Mutating a minibinder against integration host factor

The target is integration host factor from Thermoleophilia.

Target sequence: MNATATVAESTQVAATPQHLKALERANEVRLARAELKRRVASGELSVAEVVLSRPWEARSMAVSDLLMSQRRWGRTRCRKLLISIPITENKQVGTMTERQVLALAAAL

Starting binder sequence: SRAENHIQRARWLFEIVRRVYREGPGLLSAFLDVAAAVVRSMRDRLLREGLLKAFRTIRETVRTPEELERELARHSEEIARALRRAAQ

Predicted structure:
């Protein structure tokens, strides 16, 4: 336990509190993303602003999912816009190039 | 709080301005044009006007990284002060 416990207690303490931290972090991302989507749907926050600023909770979202969080935006409208930039539908917000970010924000 | 949310929105945009400036001066001008158009549609008047003022000042006066940091800090504090005061 002590040599293994230093690693295992660090790992177990880190793993036990680290397992709780990992669950808390995943839940924080899920909640922050849901809040972002709600603000987008209400018009309180524009997608163009999210595209420019790329807040941490949005970075792993597919750009298509972010776009479809807007009212009156379905798959067809989203696909047409993304093709015109172009950006693939599976592109993540955080991996867009600066040129893609500017072109997308300008088109919104 | 609403004021703190708006202050954070300004901080995020200013962090991106800092990054774009570091990457190259040609990108900054294009970024400020797009950002101004996006900011014009913001609902909160103090946030909108504060950001547009900041972007205009940066475009007109900033020529060095030190000037950029000074202007970002000044405008960030100005916006935060205005938003907090309005929330009282």
């Amino acid at each position: 336990m002590n040599a293994t416990a230093t690693v295992a207690e660090s790992t177990q303490v880190a793993a036990t509190p680290q397992h709780l931290k990992a669950l808390e972090r995943a839940n924080e991302v899920r909640l922050a993303r849901a809040e972002l989507k709600r603000r987008v749907a209400s018009g309180e926050l524009s997608v163009a602003e999210v595209v420019l600023s790329r807040p941490w909770e949005a970075r792993s979202m597919a750009v298509s999912d972010l776009l479809m969080s807007q009212r009156r935006w379905g798959r067809t409208r989203c696909r047409k816009l993304l093709i015109s930039i172009p950006i693939t539908e599976n592109k993540q917000v955080g991996t867009m190039t600066e040129r893609q970010v500017l072109a997308l924000a300008a088109a919104l | 709080s609403r004021a703190e949310n708006h202050i954070q929105r300004a901080r995020w945009l200013f962090e991106i301005v800092r990054r774009v400036y570091r990457e190259g001066p040609g990108l900054l001008s294009a970024f400020l044009d797009v950002a101004a158009a996006v900011v014009r549609s913001m609902r909160d008047r103090l946030l909108r006007e504060g950001l547009l003022k900041a972007f205009r000042t940066i475009r007109e006066t900033v020529r060095t990284p030190e000037e950029l940091e000074r202007e970002l800090a000044r405008h960030s504090e100005e916006i935060a002060r205005a938003l907090r005061r309005a929330a009282q």

All the structures and mutation effects described here are computed, not measured in an experiment.

What does Ser41Lys do to the binder's interaction with the target?

Result: it is predicted to tighten it. Ser41, in the binder's second helix, has no lasting contact with the target, while the longer lysine just reaches the target's Leu108. Elsewhere, binder Asn5 gains a hydrogen bond to target Arg39, so the benefit may be partly indirect. Lys41 is carried forward.

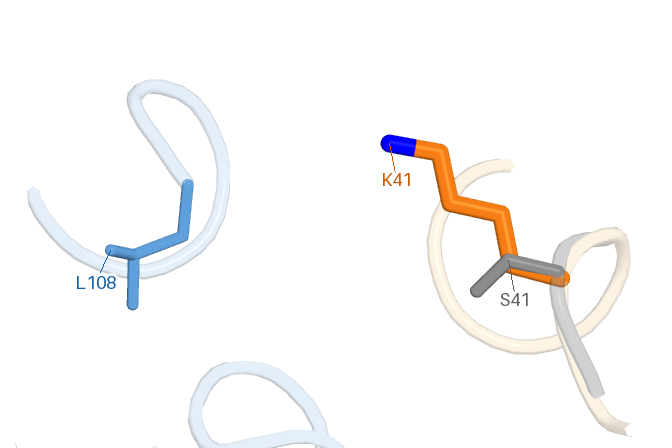
Ser41Lys near target Leu108, with the old side chain in gray, the new one in orange and the target in blue. These views use one predicted model apiece and draw its polar contacts as dashes; the discussion ignores those that don't recur across predictions.

Do Trp12Leu and Leu28Phe together make this a weaker binder?

Result: yes, a far weaker one by prediction. Trp12, in the binder's first helix, rests against target Pro55, Trp56 and Arg59, whereas Leu28, in its second helix, has no regular partner. The mutant cannot be placed reliably on the target. Losing the broad aromatic ring could explain that, but so could the added bulk at position 28. Neither mutation is kept.

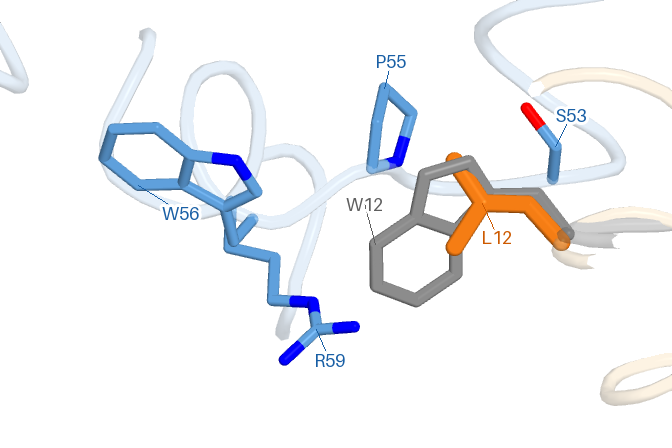
Trp12Leu overlaid on the earlier pose, with target Ser53, Pro55, Trp56 and Arg59.

True or false: the Leu13Val mutant binds less tightly than the best design so far?

Result: true, predicted binding falls sharply. Leu13, in the first helix, lies against target Ser53, and with valine no dependable binding arrangement emerges. Valine is shorter and branches next to the backbone, which suits helices less well, so it may cost both reach and helix stability. Leu13 stays.

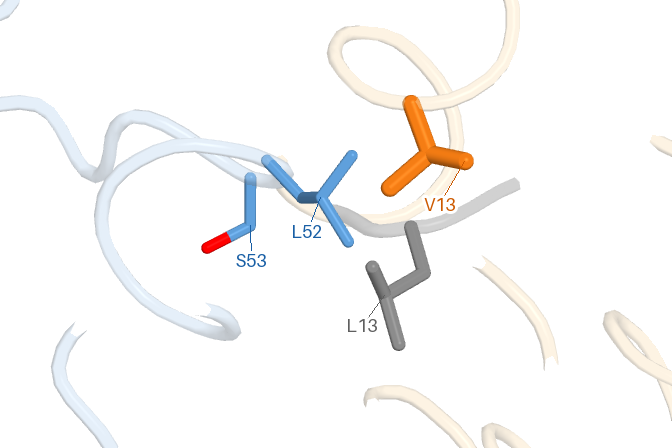
Leu13Val beside target Leu52 and Ser53.

Would dropping Asn5Arg from the panel mean missing a better binder?

Result: no, it is expected to bind about the same. Asn5, early in the first helix, hydrogen-bonds to target Arg39. Arginine instead lies along that residue, bringing two positive charges close together. The added packing may roughly offset the repulsion and the lost bond. The mutant is set aside.

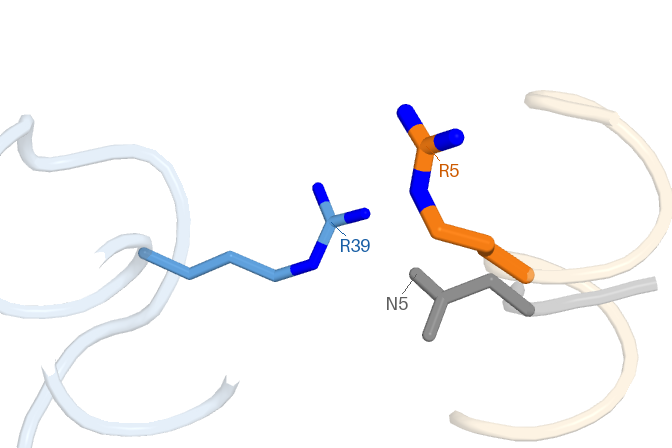
Asn5Arg next to target Arg39.

What does Ala35Val do to the interaction?

Result: it greatly loosens the modelled interaction. Ala35, in the second helix, only grazes target Leu52, and the valine mutant has no well-defined position on the target. A larger hydrophobic group can improve a light contact, but here there is probably too little room for it. Ala35 is retained.

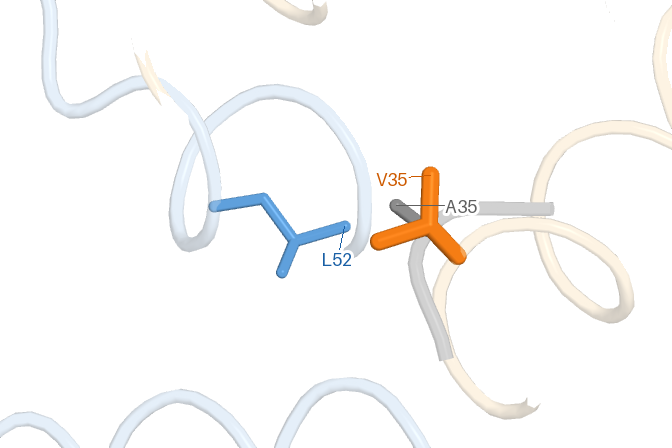
Ala35Val beside target Leu52.

Does combining Val38Trp with Arg43Lys weaken binding?

Result: yes, the predicted loss is large. Val38, in the second helix, fits against target Ala48, Glu49 and Leu52. In the following loop, binder Arg43 hydrogen-bonds to the backbone of target Ser42 and Gly43 and leans on Gly43 and Glu44. The mutant gives no trustworthy complex. Tryptophan may be too big for the valine's site, and lysine cannot reproduce arginine's spread of hydrogen bond donors. Either could be responsible, and both are discarded.

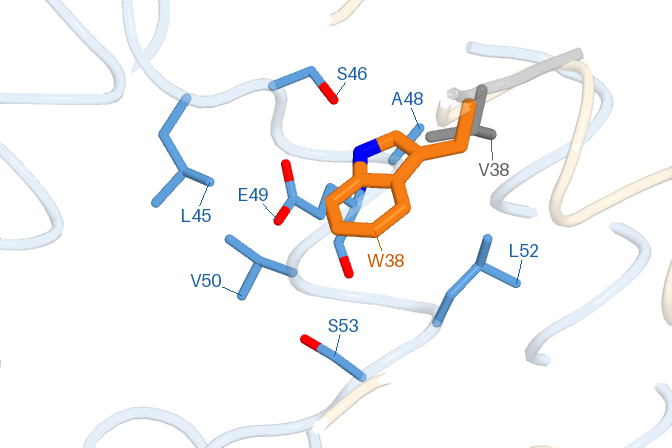
Val38Trp superimposed on the earlier pose, among target residues including Ala48, Glu49 and Leu52.

True or false: the mutant with Arg9Gln and Phe31Val binds less tightly than the best design so far?

Result: true, much less tightly in the prediction. Arg9, in the first helix, forms a salt bridge with target Glu49, while neutral glutamine finds no consistent partner. Phe31, in the second helix, spans target Leu52 and Leu102, but valine reaches only Leu52. The binder also sits differently. Both the lost charge pair and the reduced hydrophobic cover plausibly matter, and the mutant is dropped.

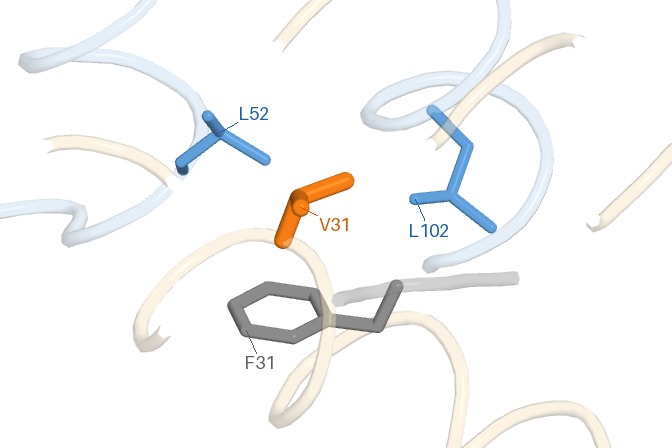
Phe31Val with target Leu52 and Leu102.

If I leave out Asn5Met, am I missing a better binder?

Result: no, computed binding is about the same. Methionine gives up the hydrogen bond to target Arg39 and rests against that residue instead. As with arginine, packing seems a fair substitute for the polar contact at this position. The best design so far is unchanged.

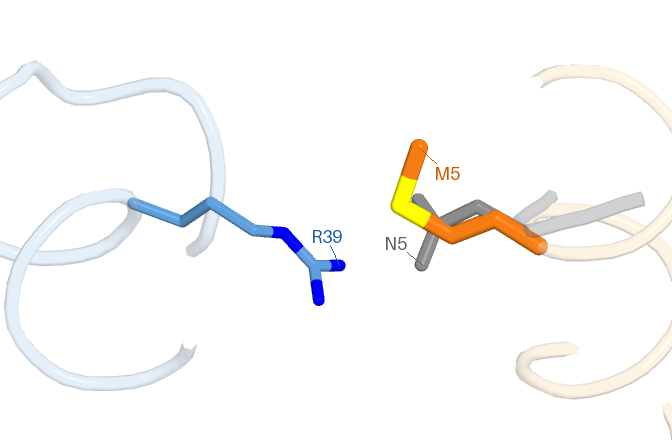
Asn5Met next to target Arg39.

What happens to the interaction with Arg9Lys and Arg43Ala?

Result: it is predicted to loosen severely. Before the change, binder Arg9 pairs with target Glu49 and binder Arg43 holds the target's backbone at Ser42 and Gly43. Afterward, the binder's placement is uncertain. Lysine keeps the charge but alters reach and geometry, and alanine has no side-chain hydrogen bonds to offer. Their effects cannot be separated, and both arginines stay.

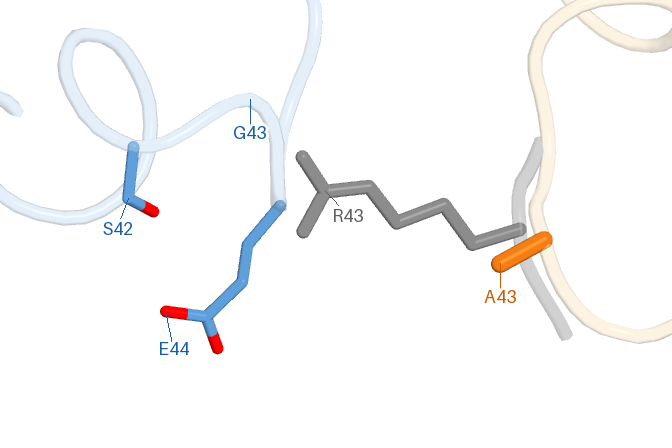
Arg43Ala near target Ser42, Gly43 and Glu44.

Is the binder weaker with Phe31Glu and Arg43Val?

Result: yes, it is expected to be far weaker. No reliable complex emerges, so only the old contacts offer clues. Glutamate would put a charge where Phe31 covers the target's nonpolar Leu52 and Leu102, and burying an unpaired charge is costly. Valine could not replace Arg43's hydrogen bonds to the target backbone. Neither mutation goes forward.

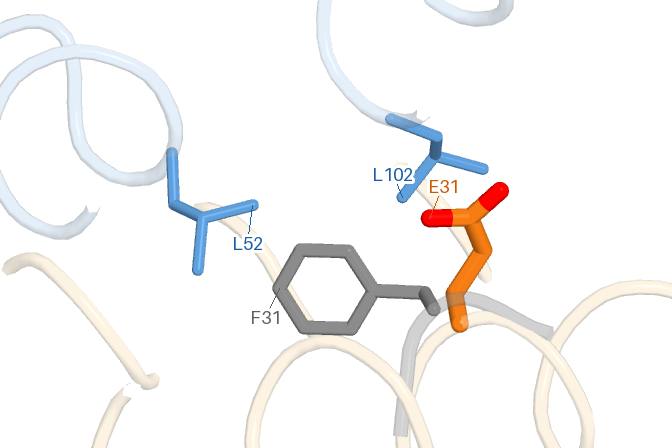
Phe31Glu overlaid on the earlier pose, with target Leu52 and Leu102.

True or false: Glu23Lys plus Val34Ile binds less tightly than the best design so far?

Result: true, by a wide predicted margin. Glu23, at the end of the first helix, sits near the target's similarly negative Glu98, so lysine looks helpful on paper. Val34, in the second helix, nestles against target Leu102, Ala105 and Ala106. The mutant has no clear binding position. Isoleucine may overfill a snug site, or the charge reversal may have a cost the contacts do not show. Both are left behind.

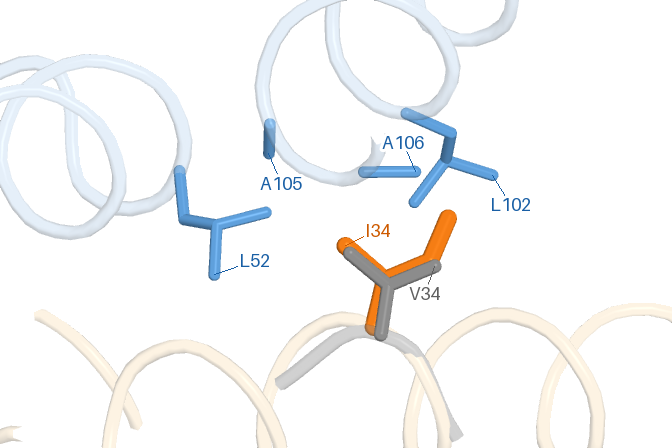
Val34Ile superimposed on the earlier pose, with target Leu52, Leu102, Ala105 and Ala106.

Would skipping the mutant with Asn5Arg and Trp12His mean missing a better binder?

Result: yes, it is predicted to bind better. Binder Arg5 again trades the hydrogen bond for packing against the like-charged target Arg39, but now also forms a salt bridge with target Glu44. His12 keeps tryptophan's contact with target Pro55 and gives up Trp56 and Arg59, while binder Leu13 loses its hold on target Ser53. Since Asn5Arg alone makes little difference, the smaller ring may let the helix settle where the salt bridge can form. Both mutations are carried forward.

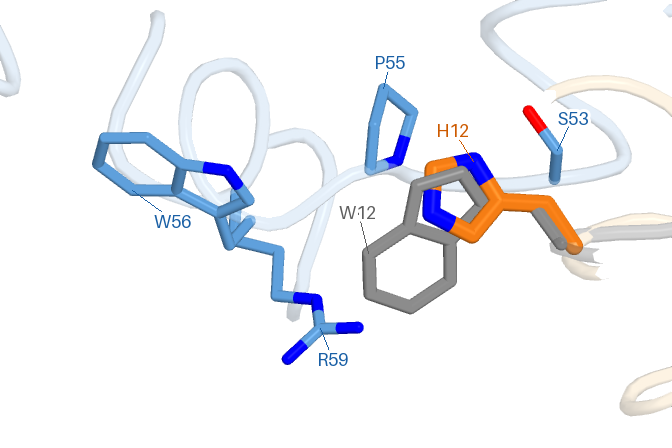
Trp12His with target Ser53, Pro55, Trp56 and Arg59.

What do His12Trp and Val34Asn do to the interaction?

Result: they loosen it drastically in the prediction. Binder His12 touches target Pro55, and binder Val34 meets target Leu102, Ala105 and Ala106, but the mutant cannot be positioned with any certainty. It differs from the well-tolerated Asn5Arg single mutant only by Val34Asn, which points to that mutation. A polar amide probably suits this hydrophobic patch poorly. His12 and Val34 remain.

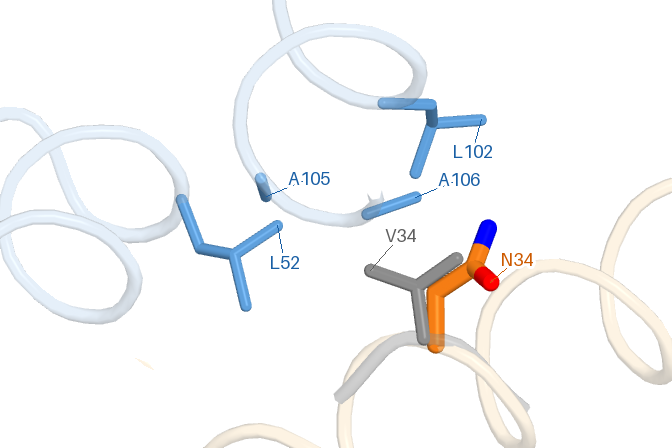
Val34Asn overlaid on the earlier pose, with target Leu52, Leu102, Ala105 and Ala106.

Do Arg5Asp and Phe31Ile make a weaker binder?

Result: yes, computed binding is much weaker. Aspartate loses the salt bridge to target Glu44, whose charge it shares, and only brushes target Arg39. Isoleucine keeps Phe31's contact with target Leu102 but not Leu52. Binder Ile16 and Val34 now press against Leu52, apparently without making up the difference. Either mutation could drive the decline, and neither is kept.

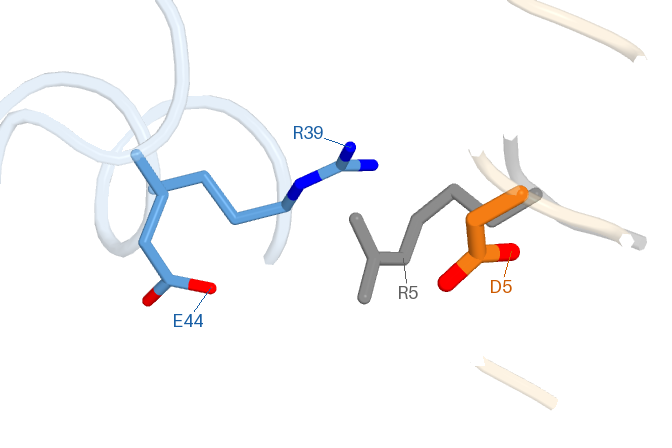
Arg5Asp near target Arg39 and Glu44.

True or false: the mutant with Arg5Leu and Val38Met binds less tightly than the best design so far?

Result: true, the predicted drop is steep. Leucine loses Arg5's contacts with target Arg39 and Glu44. Methionine meets the same target residues as Val38, namely Ala48, Glu49 and Leu52, but the nearby binder loop lets go: Met42 leaves target Glu49, and Arg43 loses its bond to target Ser42 and its packing against Gly43. The longer side chain may nudge the loop away, though position 5 could matter as much. The mutant is discarded.

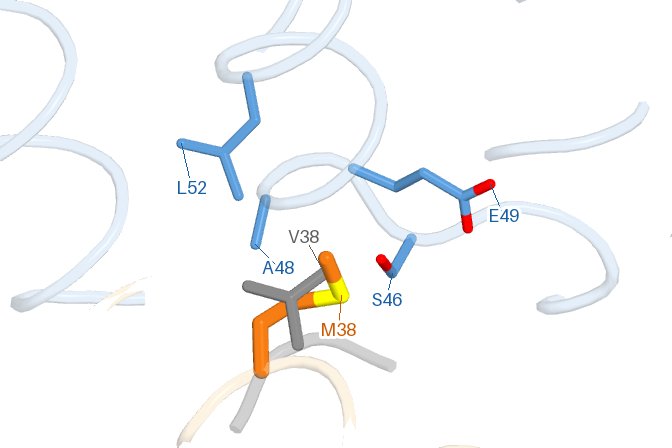
Val38Met with target Ser46, Ala48, Glu49 and Leu52.

If I drop His12Trp with Val17Ile, do I miss a better binder?

Result: no, modelled binding is roughly equal. Tryptophan keeps histidine's contact with target Pro55 and adds target Trp56. Position 17, in the first helix, makes no sustained contact with either side chain. The larger ring brings no evident gain in this pairing, and histidine does not look essential either. His12 and Val17 stay.

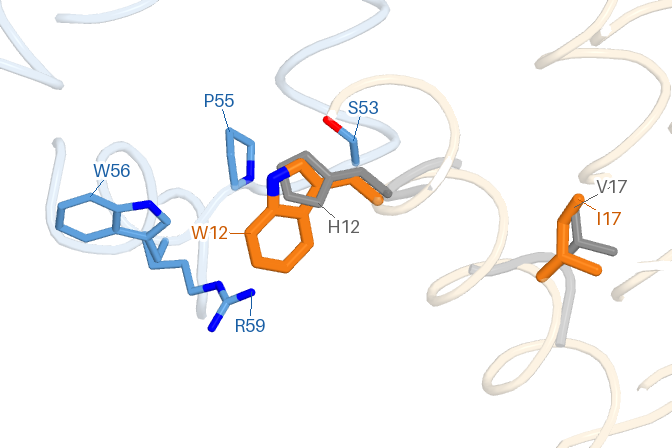
His12Trp and Val17Ile, with target Ser53, Pro55, Trp56 and Arg59.

What do Ile16Gly and Gly24Asp do to the interaction?

Result: they are predicted to tighten it. Ile16, in the first helix, skims target Leu52, Ser53 and Arg54, and glycine keeps only a light touch on Leu52. Binder position 24, in a loop, has no lasting target contact before or after. Elsewhere, binder Leu13 settles against target Glu49 and Ser53, and binder Arg19 gains a hydrogen bond to the backbone of target Leu52. Binder Arg43 loses its bond to target Ser42 and its packing with Gly43 and Glu44. Removing a side chain may let the first helix move closer, although the aspartate could contribute by reshaping its loop. Both mutations are kept.

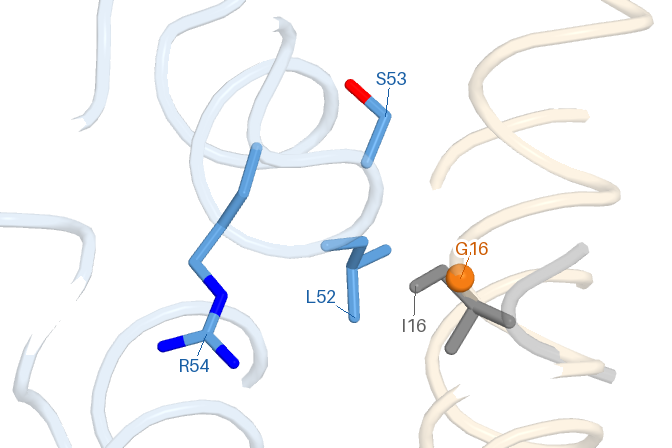
Ile16Gly beside target Leu52, Ser53 and Arg54.

The best design overall carries Asn5Arg, Trp12His, Ile16Gly, Gly24Asp and Ser41Lys. It is predicted to bind far better than the starting design, and its interface is modelled with confidence.

Final sequence: SRAERHIQRARHLFEGVRRVYREDPGLLSAFLDVAAAVVRKMRDRLLREGLLKAFRTIRETVRTPEELERELARHSEEIARALRRAAQ

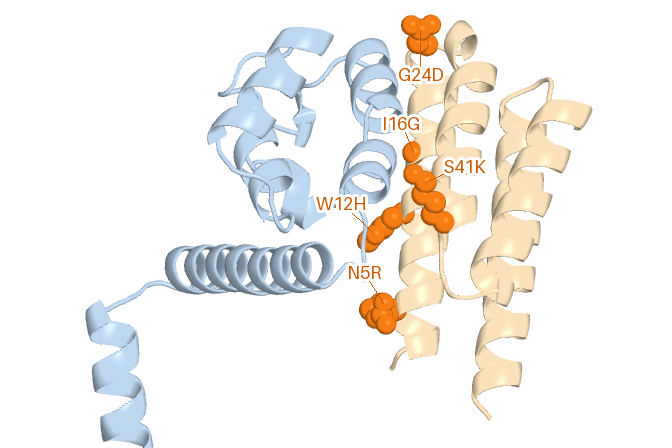
The whole final complex, with the target in pale blue, the binder in pale orange and the side chains that differ from the start as orange spheres.

Against this target, the predictions favor a closely fitted hydrophobic face on the binder's second helix. That means an aromatic Phe31 across target Leu52 and Leu102, a compact Val34 against those leucines and target Ala105 and Ala106, and Val38 against target Ala48, Glu49 and Leu52. Binder position 35 does better as a small alanine, and binder Leu27 extends the face to target Glu98, Arg99 and Leu102.

On the first helix, they favor long positive side chains near the target's acidic residues: binder Arg9 pairs with target Glu49, and binder Arg19 with target Glu98. They also favor leucine at binder position 13, a histidine or tryptophan ring at 12 against target Pro55, and glycine at 16, at least when accompanied by Asp24. Position 5 accepts asparagine, methionine or arginine beside target Arg39. Neither Arg5's salt bridge nor Arg43's grip on the target backbone features in the final interface, so both appear dispensable there.

The predictions argue against a polar residue at binder position 34 and valine at 13 or 35. With less certainty, because these mutations come paired with others, they also argue against added bulk at 34 or 38, a smaller or charged residue at 31, and replacing Arg9.